Shaping a nanobody interface against a Pontibacter DUF4625 protein

The starting design was a 116-residue nanobody set against the strands and neighboring loops of a DUF4625 domain-containing protein from Pontibacter.

Target sequence: MNAMKQINRLLLVLFSLSFFACDDDDDDVVVDATPPTVLISSPAAGATFTRSDVIELRAEVRDNVGLAEVRVYITDPNITVRQLSKEGINDFLNDDREKDLDLEITLDATAPTGPYVMTVEAIDEQGNAASHYVSVFVTE

Starting nanobody: QLQLVESGGGLVQAGGSLRLSCTASGSVQAQGWFRQGPGKEREFVAYIIVDYSLPYYADSVKGRFTISRDNAKNTLYLQMNSLKSEDTAVYYCAAFNLSNNIKWVWGKGTRVTVSS

Predicted structure:
């Protein structure tokens, strides 16, 4: 975690504690320093696919307080990073502490062969973040 | 900031061998080799997923190149045997580190020239 992110977290926590003390009779203001958990269950690490295959990305995202955002990235063999559309990924209701992803990833007919890295990042309502990744190989 | 230092490039005759090294300054999850030949786009050569110790190779180098890693030295190796003129390129080390904002980091490259 870089220094700028630590400063922002500290500033947010101090502001949030002041805000909670003014707005509610919530006796248990919890500063959630615990990041969310992210676990990718599919595809299997090291699995091999062809360009014509559909890659199913399945992941579980959990937080003890509440989720603010989930992001999904695909890194191709040329180290080009593409973020997937947030539609269907960031459809949280209030109080959501869980998100299960089941996404179908298709590749271009011209997609480069080689290693692909799929990354799931989750950010909770207090700005804590966690990631999990899986690497697969794409062949002709 | 994660840094990668390559070494081992040079001039070699066709049929010869070279070993490239890449030392990472910090923890990495994947590490590999890419190359860019004259007038060509950068292409994948080989990589290893560190946690699995599982190598992958481009078809053009299978059976001739071997990737390996010394975890104690945080160093990736590429043993290149049976070199061909088409292997002439600048070879770049790359590494993946989750704490680096989900970005691959690149070395400066080391030049390999295969003469006929």
């Amino acid at each position: 975690m870089n220094a700028m992110k630590q400063i922002n977290r500290l500033l947010l926590v101090l502001f949030s504690l002041s805000f909670f003390a003014c707005d509610d009779d919530d006796d248990d203001v919890v500063v959630d320093a615990t990041p969310p958990t992210v676990l990718i269950s599919s595809p299997a690490a090291g699995a091999t696919f062809t360009r014509s295959d559909v890659i199913e990305l399945r992941a579980e995202v959990r937080d003890n307080v509440g989720l603010a955002e989930v992001r999904v990235y695909i890194t191709d063999p040329n180290i080009t990073v593409r973020q997937l559309s947030k539609e269907g990924i960031n459809d949280f209701l209030n109080d959501d502490r869980e998100k299960d992803l089941d996404l179908e990833i298709t590749l271009d007919a011209t997609a480069p062969t080689g290693p692909y890295v799929m990354t799931v990042e989750a950010i909770d309502e207090q700005g804590n973040a966690a990631s999990h990744y899986v690497s697969v190989f794409v062949t002709e | 900031q994660l840094q990668l230092v390559e070494s081992g490039g040079g001039l070699v005759q066709a049929g010869g061998s070279l070993r490239l090294s890449c030392t990472a300054s910090g923890s990495v999850q994947a590490q590999g080799w890419f190359r860019q030949g004259p007038g060509k786009e950068r292409e994948f050569v080989a990589y290893i997923i560190v946690d699995y110790s599982l190598p992958y190779y481009a078809d053009s180098v299978k059976g001739r190149f071997t990737i390996s890693r010394d975890n104690a030295k945080n160093t990736l190796y590429l043993q290149m045997n049976s070199l061909k003129s088409e292997d002439t390129a600048v070879y770049y080390c790359a590494a993946f580190n989750l704490s680096n904002n989900i970005k691959w980091v690149w070395g400066k490259g080391t030049r390999v020239t295969v003469s006929s």

All structures and outcomes described here were predicted by computation, not measured. Residues are numbered sequentially along each chain, without an antibody numbering scheme.

The binder's Gln29, Phe96 and Leu98 gathered around target Tyr133, while its Tyr47 and Ile49 met Ser135 on the same target strand. To one side, binder Phe44 and Tyr56 lay against target Phe137. Across the sheet, binder Phe34, Trp104 and Trp106 covered target Ile79. Each variant was built on and compared with the best design so far, called the template.

The first variant changed Tyr47 to Leu, Ile49 to Pro and Ile102 to Leu. Tyr47 had rested on target Pro115 and hydrogen-bonded to Ser135, Ile49 had touched that same serine, and Ile102 had contacted target Tyr73 and Thr119. The result was a predicted loss, with no reliable placement of the binder. Removing the tyrosine hydroxyl or straining the backbone with proline could have contributed, but the effects could not be separated.

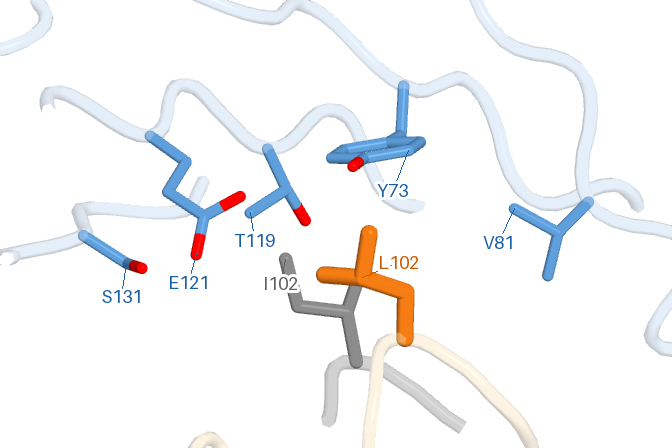
Ile102 to Leu laid onto the template's pose, with the old side chain gray, the new one orange, and target residues including Tyr73 and Thr119 blue. Here and below, any dashes link polar atoms that lie close in one sampled model; the text follows the consensus of the predictions, so the two can differ.

The next combined Tyr47 to Arg, Tyr52 to Phe and Ile102 to Val. These residues had touched, respectively, the target's Pro115 and Ser135, its Ala45, and its Tyr73 and Thr119. The calculation disfavored the set and left the binding arrangement uncertain. A flexible, charged arginine may have been a poor replacement for a ring lying against proline, although either companion substitution could also have been responsible.

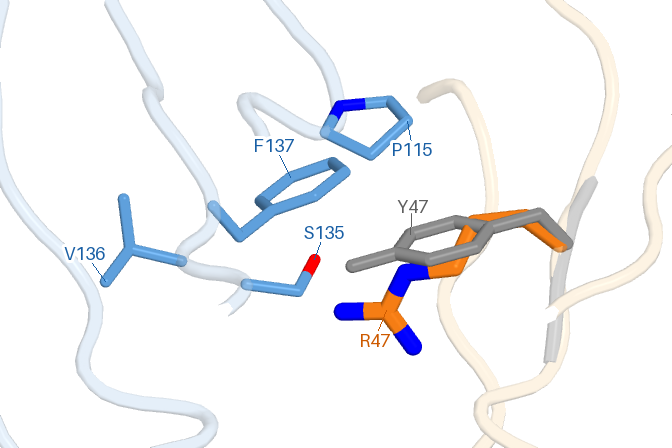
Tyr47 to Arg laid onto the template's pose, near target Pro115, Ser135 and Phe137.

Gln29, which leaned on target Tyr133, was then shortened to Asn. The prediction was essentially unchanged, and the substitution was not kept. Asn29 preserved the contact and added a hydrogen bond through its backbone. Binder Asp51 and Tyr52 also formed hydrogen bonds to that tyrosine, while Ile102 left target Thr119. Extra hydrogen bonds thus did not guarantee a better design.

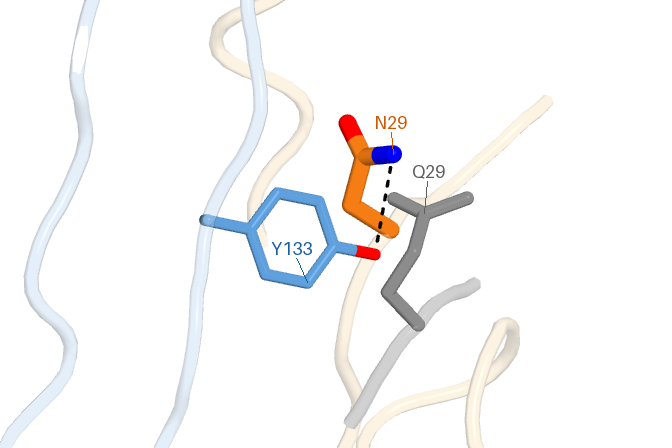
Gln29 to Asn beside target Tyr133.

Ile49 to Leu reshaped a side chain lying against target Ser135. This was neither favored nor disfavored, so the template stood. Leucine touched the same serine, though binder Trp104 lost contact with target Thr75. Exchanging one nonpolar isomer for another probably left the local chemistry much as it was.

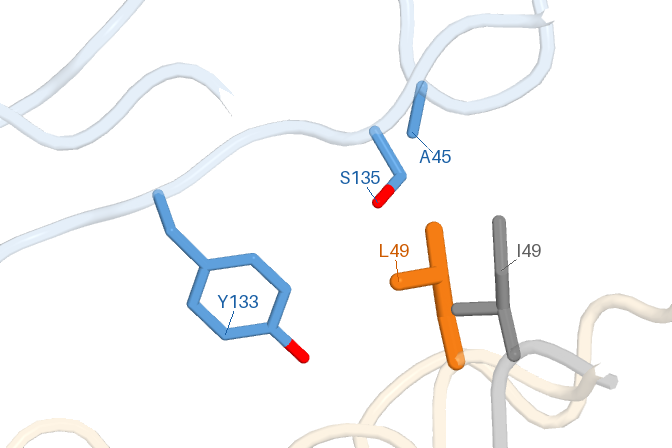
Ile49 to Leu with target Ala45, Tyr133 and Ser135.

Another variant carried Tyr47 to Val, Ile49 to Ser and Ile102 to Trp, replacing both partners of target Ser135 and the residue spanning target Tyr73 and Thr119. A predicted loss followed, and no dependable pose emerged. The smaller side chains may have left a gap, or tryptophan may have crowded its site.

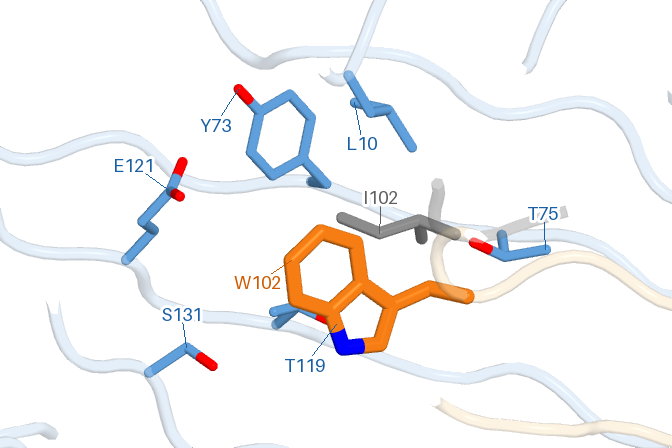
Ile102 to Trp among target residues including Tyr73, Thr75 and Thr119.

Asp51, which only grazed target Tyr133, was changed to Ala. The calculation disfavored this substitution and could no longer place the binder with confidence. So light a contact did not explain the loss, although the carboxylate might have helped to organize its own loop.

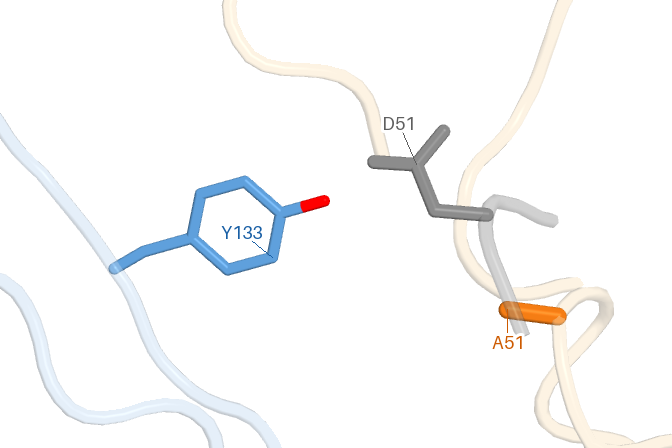
Asp51 to Ala beside target Tyr133.

Asp51 to Phe put an aromatic ring at the same glancing contact with target Tyr133. It too gave a predicted loss and an uncertain pose. Since both a small and a large nonpolar residue fared worse, aspartate's polarity or charge probably mattered more than its size.

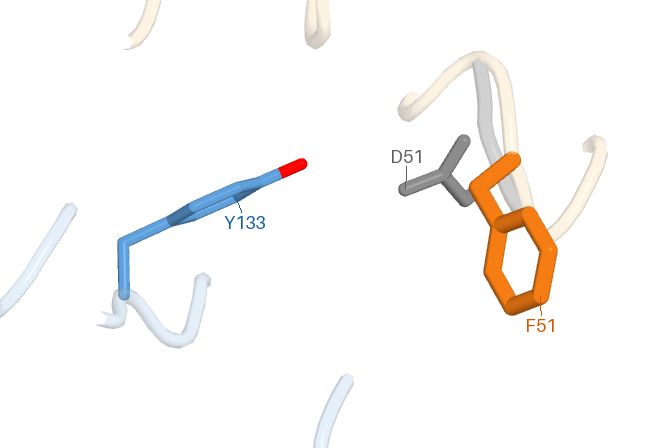
Asp51 to Phe laid onto the template's pose, beside target Tyr133.

Gln29 to Lys, Leu54 to Ile and Tyr56 to Ser came together. Gln29 had contacted target Tyr133 and Leu54 had brushed target Gly46, while Tyr56 had lain against target Gly46 and Phe137 and hydrogen-bonded to the glycine's backbone. The combination was disfavored, with no trustworthy model of the complex. Loss of the broad ring at position 56 was one plausible cause, though it was not tested alone.

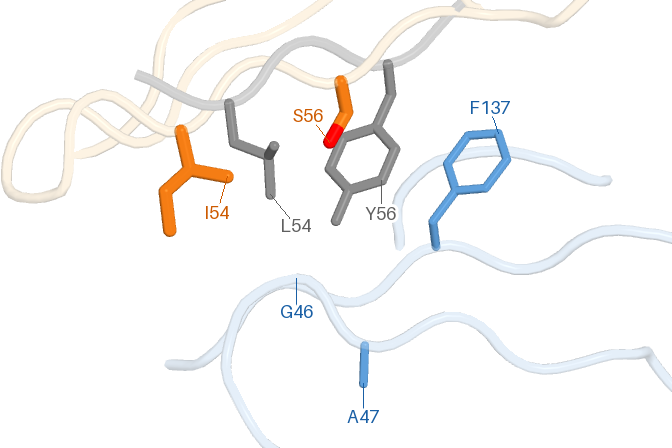
Tyr56 to Ser and Leu54 to Ile near target Gly46, Ala47 and Phe137.

Asn100, which had no persistent contact with the target, was replaced by Gly. The predicted outcome was neutral, and the starting design remained the template. Glycine found no lasting partner either, but the binder shifted. Its Asp51 bonded to target Tyr133, its Leu54 reached target Phe137, and its Tyr56 moved from target Gly46 to Gly114. The hydrogen bond from Tyr47 to target Ser135 disappeared. These exchanges may have roughly cancelled.

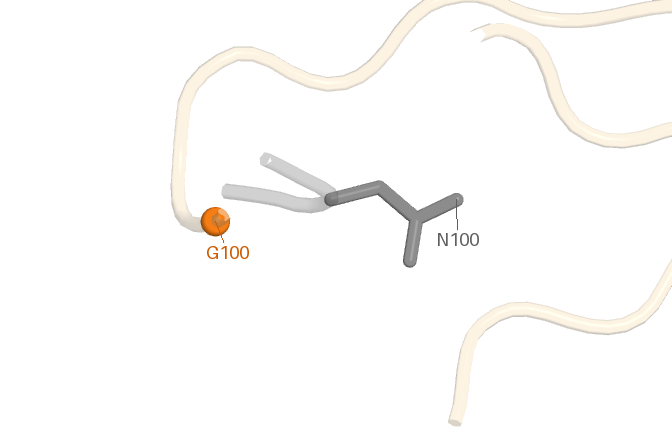
Asn100 to Gly, with no target residue close enough to be drawn.

The following variant joined Gln29 to Asn with Ser99 to Lys and Asn101 to Pro. Of the old residues, only Gln29 had a steady partner, target Tyr133. This set produced a predicted gain and became the template. Asn29 stayed on the tyrosine, Lys99 made no regular contact, and Pro101 settled against target Thr119 and Ser131. As the pose adjusted, Asp51 gained a hydrogen bond to target Tyr133, Tyr47 lost its bond to target Ser135, and Ile102 left target Thr119. Asn29 alone had been neutral, which pointed toward the other substitutions. Proline may have stiffened the loop while adding contact surface, but its contribution was not isolated.

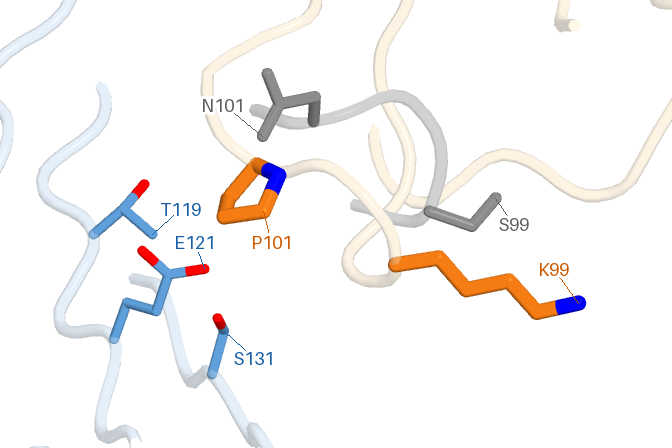
Asn101 to Pro and Ser99 to Lys, with target Thr119, Glu121 and Ser131.

On this template, Tyr52 to Glu replaced a ring resting on target Ala45. The calculation disfavored it. Glutamate scarcely reached the alanine, the binder moved, and its Ile102 came away from target Tyr73. In this setting the ring apparently helped to hold the pose.

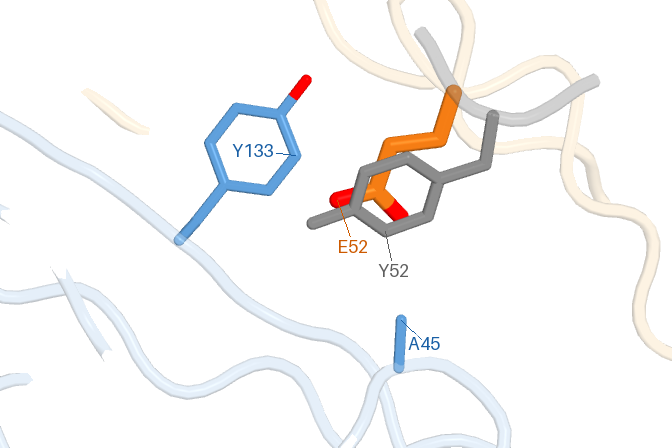
Tyr52 to Glu near target Ala45 and Tyr133.

Ile49 to Asp introduced a charge where a nonpolar side chain had met target Ser135. The predicted gain was large, and the substitution was carried forward. Asp49 lay against target Tyr133 and Ser135 and hydrogen-bonded to both. In the shifted pose, binder Tyr47 recovered its bond to target Ser135 and pressed against that residue and Phe137. The likely reason was chemical complementarity: tyrosine and serine carry hydroxyl groups that can donate hydrogen bonds to a carboxylate, whereas the side chains of isoleucine and leucine can accept none.

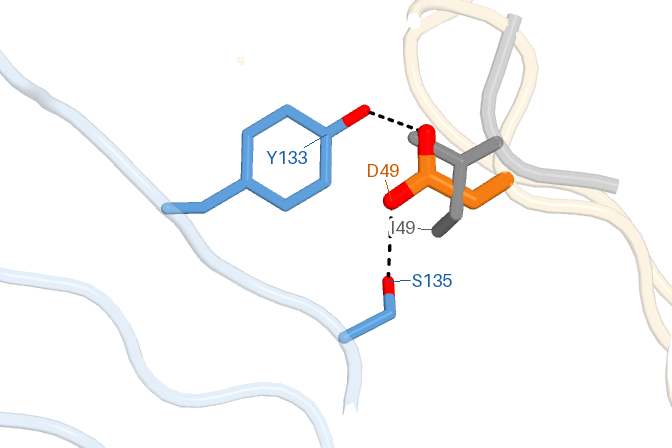
Ile49 to Asp with target Tyr133 and Ser135.

Tyr52 to Asp, Leu54 to Ile and Pro101 to Gly were then made together. Tyr52 and Leu54 had both contacted target Ala45, and Pro101 had sat on target Thr119. The variant was set aside as a predicted loss. Asp52 and Ile54 only skimmed the target, and Gly101 had no stable contact. Binder Tyr47, Asp49 and Asp51 each lost some packing, although Tyr56 reached target Val136 and the backbone of Ser135. A looser fit and a more flexible loop could both have played a part.

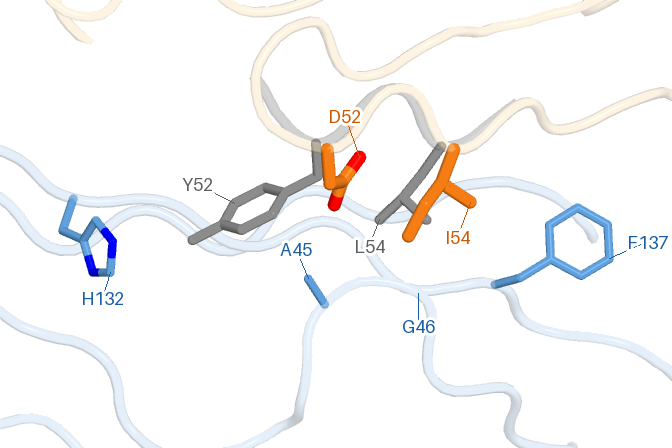
Leu54 to Ile and Tyr52 to Asp near target Ala45, Gly46, His132 and Phe137.

Asp49, the hydrogen-bonding partner of target Tyr133 and Ser135, was changed to Phe. The calculation strongly disfavored this variant, so aspartate stayed. Phenylalanine touched both residues but bonded to neither, and binder Asp51, Leu54 and Tyr56 lost packing against target Tyr133, Ala45 and Gly114, respectively. This supported the inference that the site rewarded polar pairing more than bulk.

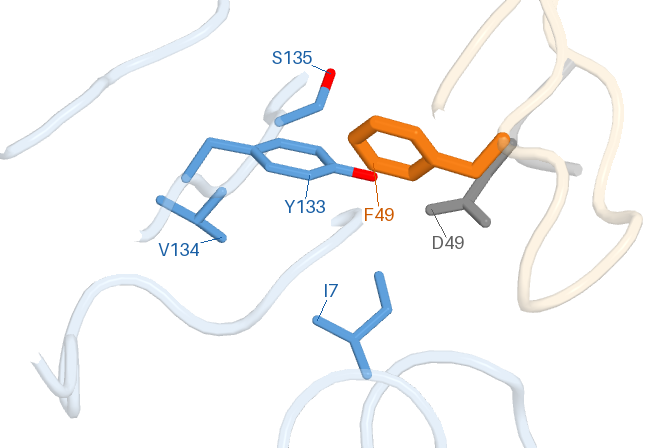
Asp49 to Phe, with the template laid onto the variant's pose, near target Tyr133, Val134 and Ser135.

Tyr52 to Glu was made again, now with Asp49 present and the tyrosine still resting on target Ala45. This time it brought a predicted gain and was kept. Glu52 maintained the alanine contact, while binder Tyr56 gained a hydrogen bond to the backbone of target Val138 and a contact with Thr139. The two templates that received this substitution differed only at position 49. Asp49 may have anchored the binder well enough to make the ring dispensable, though the contacts did not fully explain why glutamate was preferred.

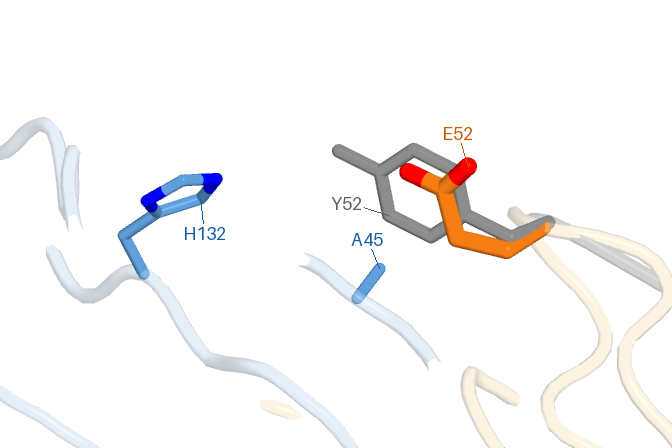
Tyr52 to Glu near target Ala45 and His132.

That variant was the best overall, with a large predicted gain over the start and a confidently modelled interface. It carried Gln29 to Asn, Ile49 to Asp, Tyr52 to Glu, Ser99 to Lys and Asn101 to Pro.

Final nanobody: QLQLVESGGGLVQAGGSLRLSCTASGSVNAQGWFRQGPGKEREFVAYIDVDESLPYYADSVKGRFTISRDNAKNTLYLQMNSLKSEDTAVYYCAAFNLKNPIKWVWGKGTRVTVSS

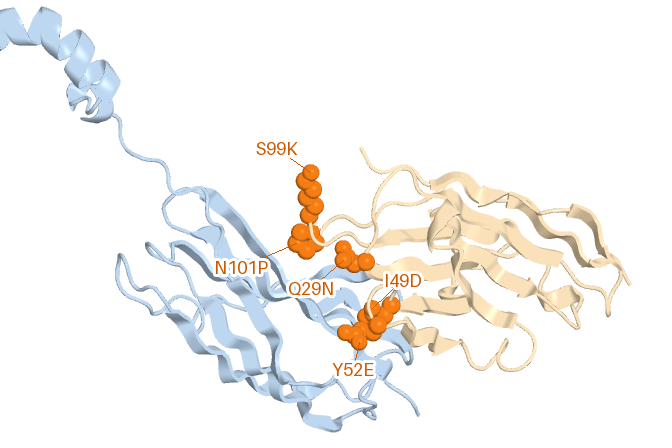
The final complex, with the target pale blue, the binder pale orange, and side chains that differ from the start as orange spheres.

Taken together, the predictions favored a binder that met target Tyr133 and Ser135 with polar partners, most clearly aspartate at binder position 49, supported by aspartate at 51. Around them lay a largely aromatic and nonpolar surface. Binder Tyr47 and Tyr56 covered target Pro115 and Phe137, Phe96 and Leu98 flanked target Tyr133, Pro101 and Ile102 met target Tyr73, and Phe34, Trp104 and Trp106 enclosed target Ile79. The case for keeping these rested on modelled contacts and, for some, on combined substitutions, so it was less direct.

The calculation disfavored nonpolar replacements for either aspartate, as well as every combination that removed Tyr47, Tyr56, Pro101 or Ile102. It favored glutamate at position 52 only once Asp49 was in place, so a substitution at this interface was worth judging again after a nearby position had changed.